User: Which surface of the DUF7793 domain-containing protein from Sinomicrobium does this antibody Fv cover?

Target: MNTVTACIENSMAYFWISEGILYVKYKAGTFLGLDNARELTAERLRLQREKPYPVFVDMRKVKNIDRAARCYFAREGSILISAMAIYTPSPQTKAIADFYLLTNIPVVPTQLFENKHSAINYLKSFLQPGY

Starting Fv: VH: DVQLQESGPSLVKPSQTLSLTCSVTGDSILDVMWSWIRKFPGNRLEYMGYVLGDVPMPYNPSLKSRISITRDTSKNQYYLDLNSVTTEDTATYYCANHEDNYWGQGTLVTVSA VL: DIVLTQSPATLSVTPGNSVSLSCRASQSISNHLHWYQQKSHESPRLLIKYTNRLESGIPSRFRGRGRGTRFRLSINSVETEDFGMYFCQQSRGGYYTFGGGTKLEIK

Co-folded model of the target and the binder:
Amino acid sequence: MNTVTACIENSMAYFWISEGILYVKYKAGTFLGLDNARELTAERLRLQREKPYPVFVDMRKVKNIDRAARCYFAREGSILISAMAIYTPSPQTKAIADFYLLTNIPVVPTQLFENKHSAINYLKSFLQPGY
Amino acid sequence: DVQLQESGPSLVKPSQTLSLTCSVTGDSILDVMWSWIRKFPGNRLEYMGYVLGDVPMPYNPSLKSRISITRDTSKNQYYLDLNSVTTEDTATYYCANHEDNYWGQGTLVTVSA
Amino acid sequence: DIVLTQSPATLSVTPGNSVSLSCRASQSISNHLHWYQQKSHESPRLLIKYTNRLESGIPSRFRGRGRGTRFRLSINSVETEDFGMYFCQQSRGGYYTFGGGTKLEIK
Repeated sequence: MNTVTACIENSMAYFWISEGILYVKYKAGTFLGLDNARELTAERLRLQREKPYPVFVDMRKVKNIDRAARCYFAREGSILISAMAIYTPSPQTKAIADFYLLTNIPVVPTQLFENKHSAINYLKSFLQPGY
Repeated sequence: DVQLQESGPSLVKPSQTLSLTCSVTGDSILDVMWSWIRKFPGNRLEYMGYVLGDVPMPYNPSLKSRISITRDTSKNQYYLDLNSVTTEDTATYYCANHEDNYWGQGTLVTVSA
Repeated sequence: DIVLTQSPATLSVTPGNSVSLSCRASQSISNHLHWYQQKSHESPRLLIKYTNRLESGIPSRFRGRGRGTRFRLSINSVETEDFGMYFCQQSRGGYYTFGGGTKLEIK
């Protein structure tokens, strides 16, 4: 049975949960600084209601992310994330994601995907029993 | 160059299903938010529901048992089905990508015996 | 449901004067309040999102402010093309809602 929460949003992203996976879809032109990263994490945690989830991140529309935000996402901003799949077939945002993986070394299992189905399949191996 | 156009009947009888099509040109419907919004006589606006990419989102609770929003990506189209209509469903129906401020021109649907 | 109450229902103004339109939310919506304009026989048009972010192509005489439950749209030196309906809309709740609208008309 397909279950989808109501979508929540702020000025930077849409958030929803579908079939045990938490989705984050960034809006066009988003620039991520530390305060923005904290706000995004707070919205994600509000949706999670104290439960861990594998997270799918659609980064295709992200304009830039600074060092403070990357450091935050790699560590404190990973609370209650069991794994992350970063989806971006876009060359510009792919370079951002590659740099993040190589330099910030996120504390949760994280992989980059150019194919949405592959990203979702990766995350399915982290689903909780009884989902 | 994104354009949205609503099409469908202008007159529907009570108890029937209202079915509308939104045709999108100039962009793909796969990875953007698309919604149906209606304007009643008296200028009240109401969100009916939306989809985000290939994931249907929850509908307006007042319409939940009557509404279905679907899509055909090969035709780049969204569809609205509203079951069991009454005269209170008479409105101008819009499809929209409100995030990027693209709207169809709207189609008036009158529900009358 | 998050109810948005707009006031006044109708606002009459002479071109060149300034106006302010009010939108009140039934519960806090932080800054998740957006403003639309709809002229006769046209589709709605987004003017301002997230309280005070002016959309591209919208004249700077439009300004938004507010927070929590109280929001205002100001139009400095109203022009003849500004007459029509104005709606606030919130995106904080589980689904979006509109206010009842304010009609801006020539005095």

Reply: It covers a strand face bearing target Glu9, Tyr14, Trp16 and Lys25, with nearby loops and helix residues. Numbering runs sequentially along each chain. Every structure and binding verdict here comes from computation, not measurement.

User: Heavy Leu52 packs against target Tyr14, Trp16 and Lys25, while heavy Glu99 hydrogen-bonds to Tyr14 and touches Lys27. Is tyrosine in place of both a gain or a loss?

Reply: Seemingly a large loss, with no reliable pose predicted. Two added rings may crowd target Tyr14.

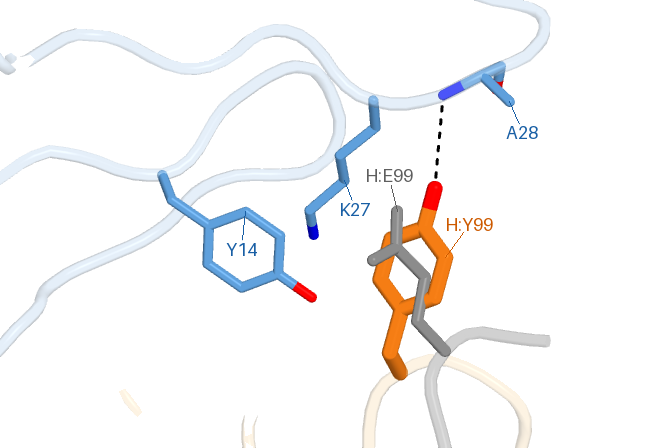
Tyrosine in place of heavy Glu99 near target Tyr14 and Lys27, with the old side chain gray, the new orange and the target blue. Here and below, any dashes link polar atoms that lie close in one sampled model; the text goes by what most predictions agree on, which may be fewer bonds.

User: Heavy Asp54 forms a salt bridge with target Lys116; light His32 bonds to target Glu9's backbone and touches Asn10. How does serine in place of Asp54, with tryptophan in place of His32, rank?

Reply: Far below the parent in predicted binding, without a dependable pose. Either the lost charge or the bulky ring could be responsible.

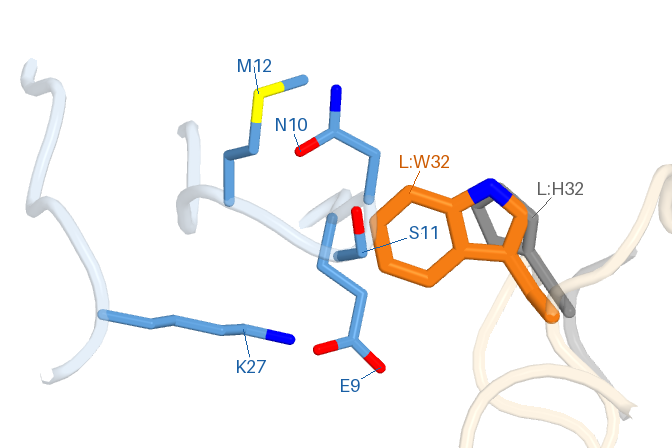
Tryptophan in place of light His32, overlaid on the parent's pose near target Glu9 and Asn10.

User: Is binding preserved, improved or reduced with tyrosine in place of heavy Leu52 and glutamine in place of heavy Glu99, both neighbors of target Tyr14?

Reply: Preserved, as modelled, and the parent stays. Tyr52 touches target Tyr14 and Lys25 but not Trp16, and Gln99 keeps the Tyr14 hydrogen bond. Since Tyr52 is tolerated here, Tyr99 is the likelier problem in the double-tyrosine variant.

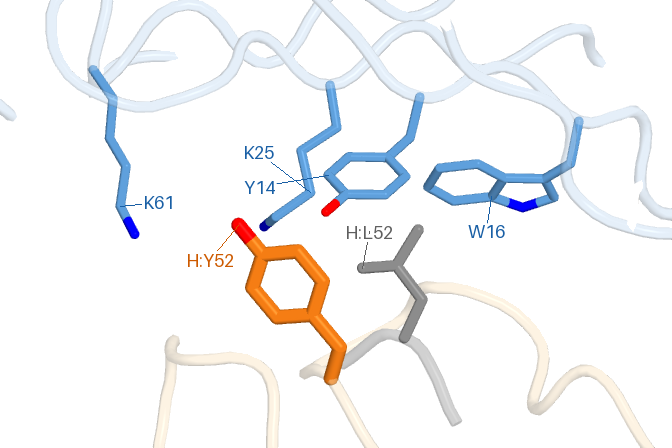
Tyrosine in place of heavy Leu52 beside target Tyr14, Trp16 and Lys25.

User: Take isoleucine in place of heavy Leu52, glycine in place of light Arg92 and alanine in place of light Gly94. Arg92 pairs with target Glu43, and Gly94 grazes target Ala6 and Cys7. Gain or loss?

Reply: A large predicted loss, leaving the pose uncertain. Removing a salt bridge while stiffening that light loop may hurt, but no mutation is isolated.

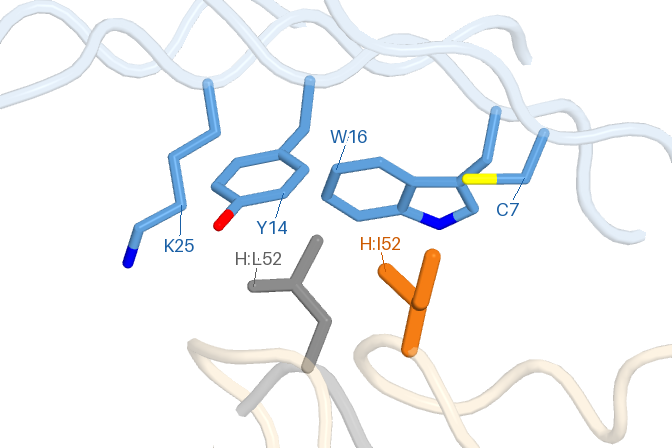
Isoleucine in place of heavy Leu52 near target Tyr14, Trp16 and Lys25.

User: Heavy Val55 rests on target Val4 and Trp16, and heavy His98 makes no lasting contact. Where does alanine in place of Val55, with arginine in place of His98, rank?

Reply: Above the parent in the prediction, so both carry forward. Ala55 still touches target Trp16, and Arg98 forms a salt bridge with target Glu9 despite lying near positive Lys27. That pairing plausibly helps, though alanine may contribute.

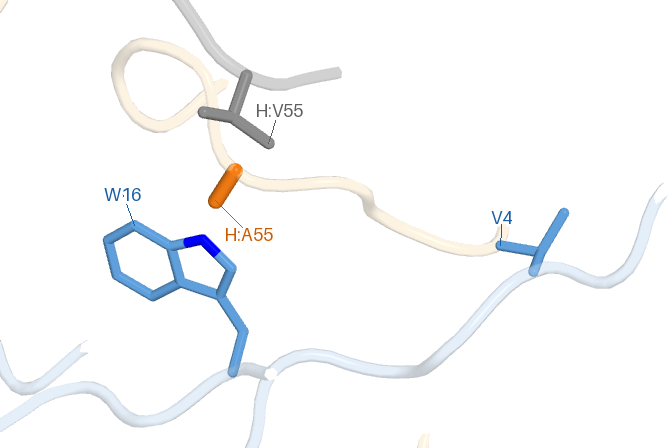
Alanine in place of heavy Val55 beside target Val4 and Trp16.

User: Heavy Ala55 touches target Trp16, and heavy Glu99 now pairs with target Lys27. What happens with leucine in place of Ala55 and glutamine in place of Glu99?

Reply: Predicted binding is reduced. Leu55 reaches further, to target Lys25, Phe56, Asp58 and Lys116, while Gln99 bonds to Tyr14 but cannot form the salt bridge. That charge may matter more in this parent, or leucine may sit poorly among charged neighbors.

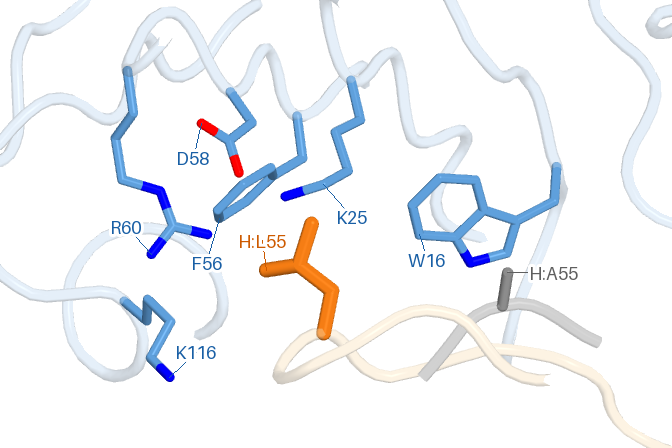
Leucine in place of heavy Ala55 near target Trp16, Lys25 and Asp58, with the parent overlaid on the new pose.

User: Heavy Leu52 now touches target Tyr14 and Lys25, and heavy Pro56 touches target Trp16. Is phenylalanine in place of Leu52, with lysine in place of Pro56, a gain?

Reply: Seemingly a loss, by the prediction. Phe52 meets target Cys7, Tyr14 and Trp16, but Lys56 only brushes Val4, and heavy Ala55 leaves Trp16. The loop may be seated less well.

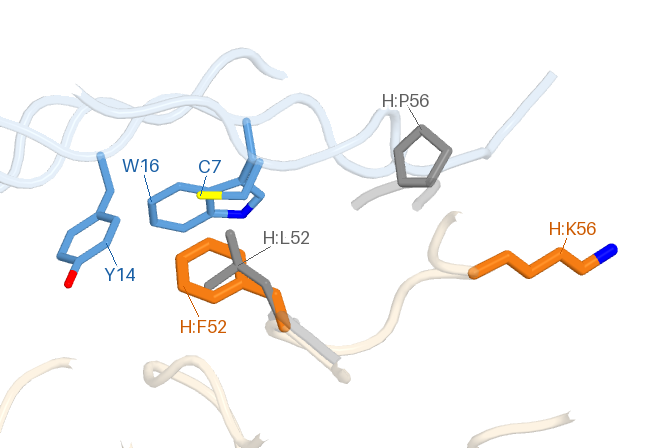
Phenylalanine in place of heavy Leu52 and lysine in place of heavy Pro56 near target Cys7, Tyr14 and Trp16, with the parent overlaid on the new pose.

User: How would you rank glutamate in place of heavy Tyr50, glutamine in place of heavy Arg98 and threonine in place of light Ser91? Tyr50 skims target Cys7; the others engage target Glu9.

Reply: Far below the parent, with no credible pose computed. Altering two partners of Glu9 while adding negative charge probably disrupts that polar network.

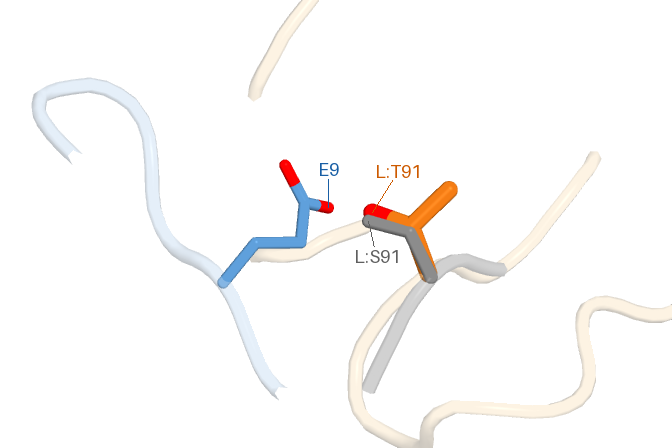
Threonine in place of light Ser91, overlaid on the parent's pose beside target Glu9.

User: Light Tyr50 bonds to target Glu9, Lys27 and the Asn10 backbone. How does binding fare with glycine in place of it, plus isoleucine in place of heavy Leu52, beside target Tyr14?

Reply: It is predicted to be greatly reduced, with no settled pose. Losing the tyrosine's bonds could explain this, although Ile52 now appears in two sharp losses.

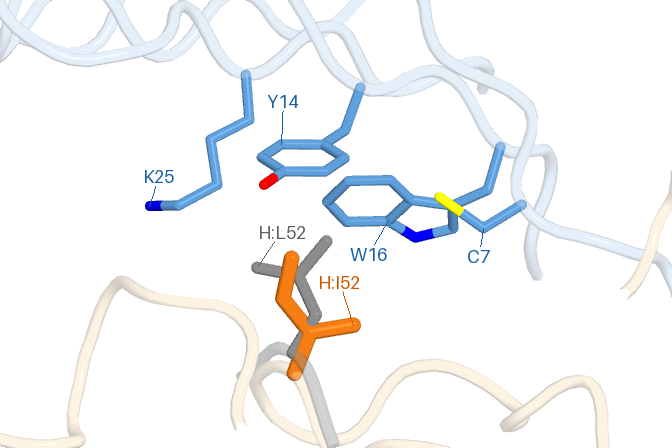
Isoleucine in place of heavy Leu52, overlaid on the parent's pose near target Tyr14, Trp16 and Lys25.

User: Heavy Gly53 has no persistent contact, and heavy Pro56 lies against target Trp16. Gain or loss for glutamate in place of Gly53 and valine in place of Pro56?

Reply: A predicted gain, giving a new parent. Glu53 forms salt bridges with target Lys25, Arg60 and Lys116, which likely outweigh repulsion from Asp58. Val56 touches target Met1 and bonds backbone to backbone with Val4, perhaps helped by an amide hydrogen that proline lacks.

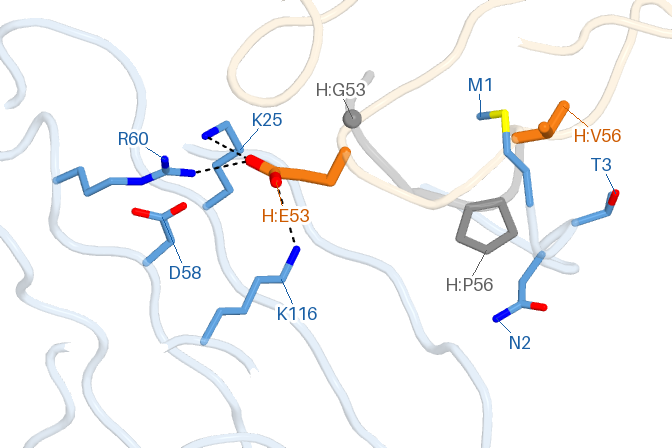
Glutamate in place of heavy Gly53 and valine in place of heavy Pro56, with target Met1, Lys25, Arg60 and Lys116.

User: Heavy Asp31 pairs with target Arg60, and light Tyr50 bonds to target Glu9, Asn10 and Lys27. Where does serine in place of Asp31, with histidine in place of Tyr50, rank?

Reply: Far below the parent in expected binding. Ser31 keeps a backbone bond to target Lys25 but loses the salt bridge. His50 still bonds to Asn10, but not to Glu9 or Lys27. Either loss could account for the drop.

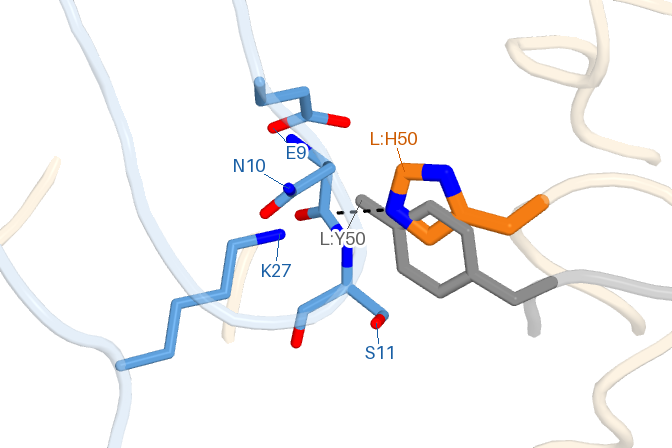
Histidine in place of light Tyr50 beside target Glu9, Asn10 and Lys27.

User: Heavy Glu53 engages the target's positive cluster, and heavy Met57 packs against target Cys7 and Trp16. Is binding preserved with glycine in place of Glu53 and isoleucine in place of Met57?

Reply: Reduced, in the model. Gly53 gives up the salt bridges, and Ile57 trades target Trp16 for Val4. This fits a useful role for glutamate without isolating it.

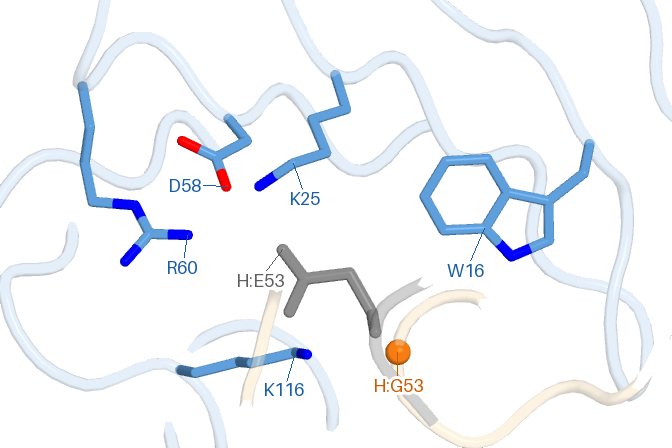
Glycine in place of heavy Glu53 near target Lys25, Arg60 and Lys116.

User: Consider leucine in place of heavy Met33, aspartate in place of heavy Ala55 and asparagine in place of light His32. Met33 touches target Tyr14, Ala55 now just grazes Trp16 and its neighbors, and His32 contacts Glu9 and Asn10. Gain or loss?

Reply: Seemingly a gain in predicted binding, and all three carry forward. Leu33 keeps the Tyr14 contact and Asn32 the Glu9 backbone bond. Asp55 adds hydrogen bonds to target Trp16 and Ser18, a plausible but unproven source of the gain.

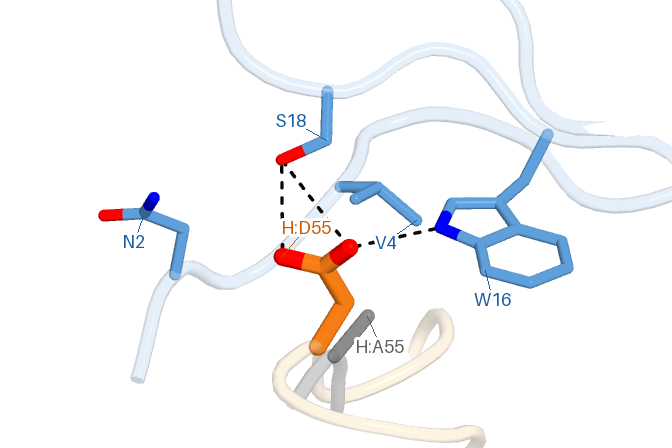
Aspartate in place of heavy Ala55 beside target Val4, Trp16 and Ser18.

User: How do methionine in place of heavy Leu33, phenylalanine in place of heavy Leu52 and glycine in place of heavy Asp55 rank together? Both leucines touch target Tyr14, and Asp55 bonds to Trp16 and Ser18.

Reply: Below the parent, as computed. Met33 still touches target Tyr14 and Phe52 adds Cys7 and Lys25, but Gly55 loses both bonds, and heavy Asp54 parts from target Lys116. The loop probably loses anchorage.

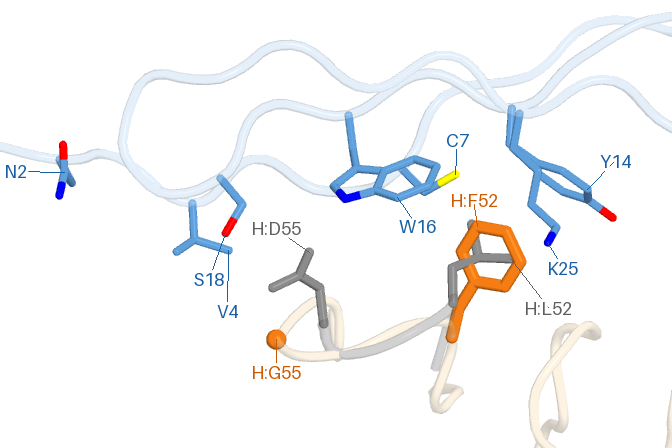
Phenylalanine in place of heavy Leu52 and glycine in place of heavy Asp55 near target Tyr14, Trp16 and Ser18.

User: Which design comes out best, and what does this target want?

Reply: The best carries heavy Leu33, Glu53, Asp55, Val56 and Arg98, plus light Asn32. It is predicted to bind far better than the start, with moderate confidence in the interface.

Final Fv: VH: DVQLQESGPSLVKPSQTLSLTCSVTGDSILDVLWSWIRKFPGNRLEYMGYVLEDDVMPYNPSLKSRISITRDTSKNQYYLDLNSVTTEDTATYYCANREDNYWGQGTLVTVSA VL: DIVLTQSPATLSVTPGNSVSLSCRASQSISNNLHWYQQKSHESPRLLIKYTNRLESGIPSRFRGRGRGTRFRLSINSVETEDFGMYFCQQSRGGYYTFGGGTKLEIK

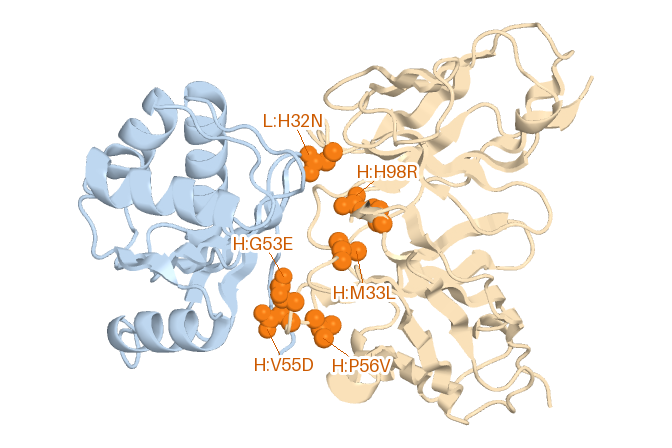
The final complex, with the target pale blue, the binder pale orange and side chains differing from the start as orange spheres.

The predictions favor acidic residues at heavy 31, 53 and 54 facing target Lys25, Arg60 and Lys116, and at heavy 99 facing Lys27. Around target Glu9, they favor heavy Arg98 and the hydroxyls of light Tyr50, Ser91 and Tyr96, with light Arg92 reaching target Glu43.

Target Tyr14 and Trp16 suit moderate hydrophobic side chains at heavy 33, 52 and 57, beside a short hydrogen-bonding residue at heavy 55. Valine at heavy 56 suits the target's N-terminal segment.

The predictions disfavor stripping those charged and hydroxyl partners, or adding large rings at heavy 99 or light 32. Isoleucine and phenylalanine at heavy 52 appear only in losing variants. Because mutations always come in groups, each single-position preference remains an inference.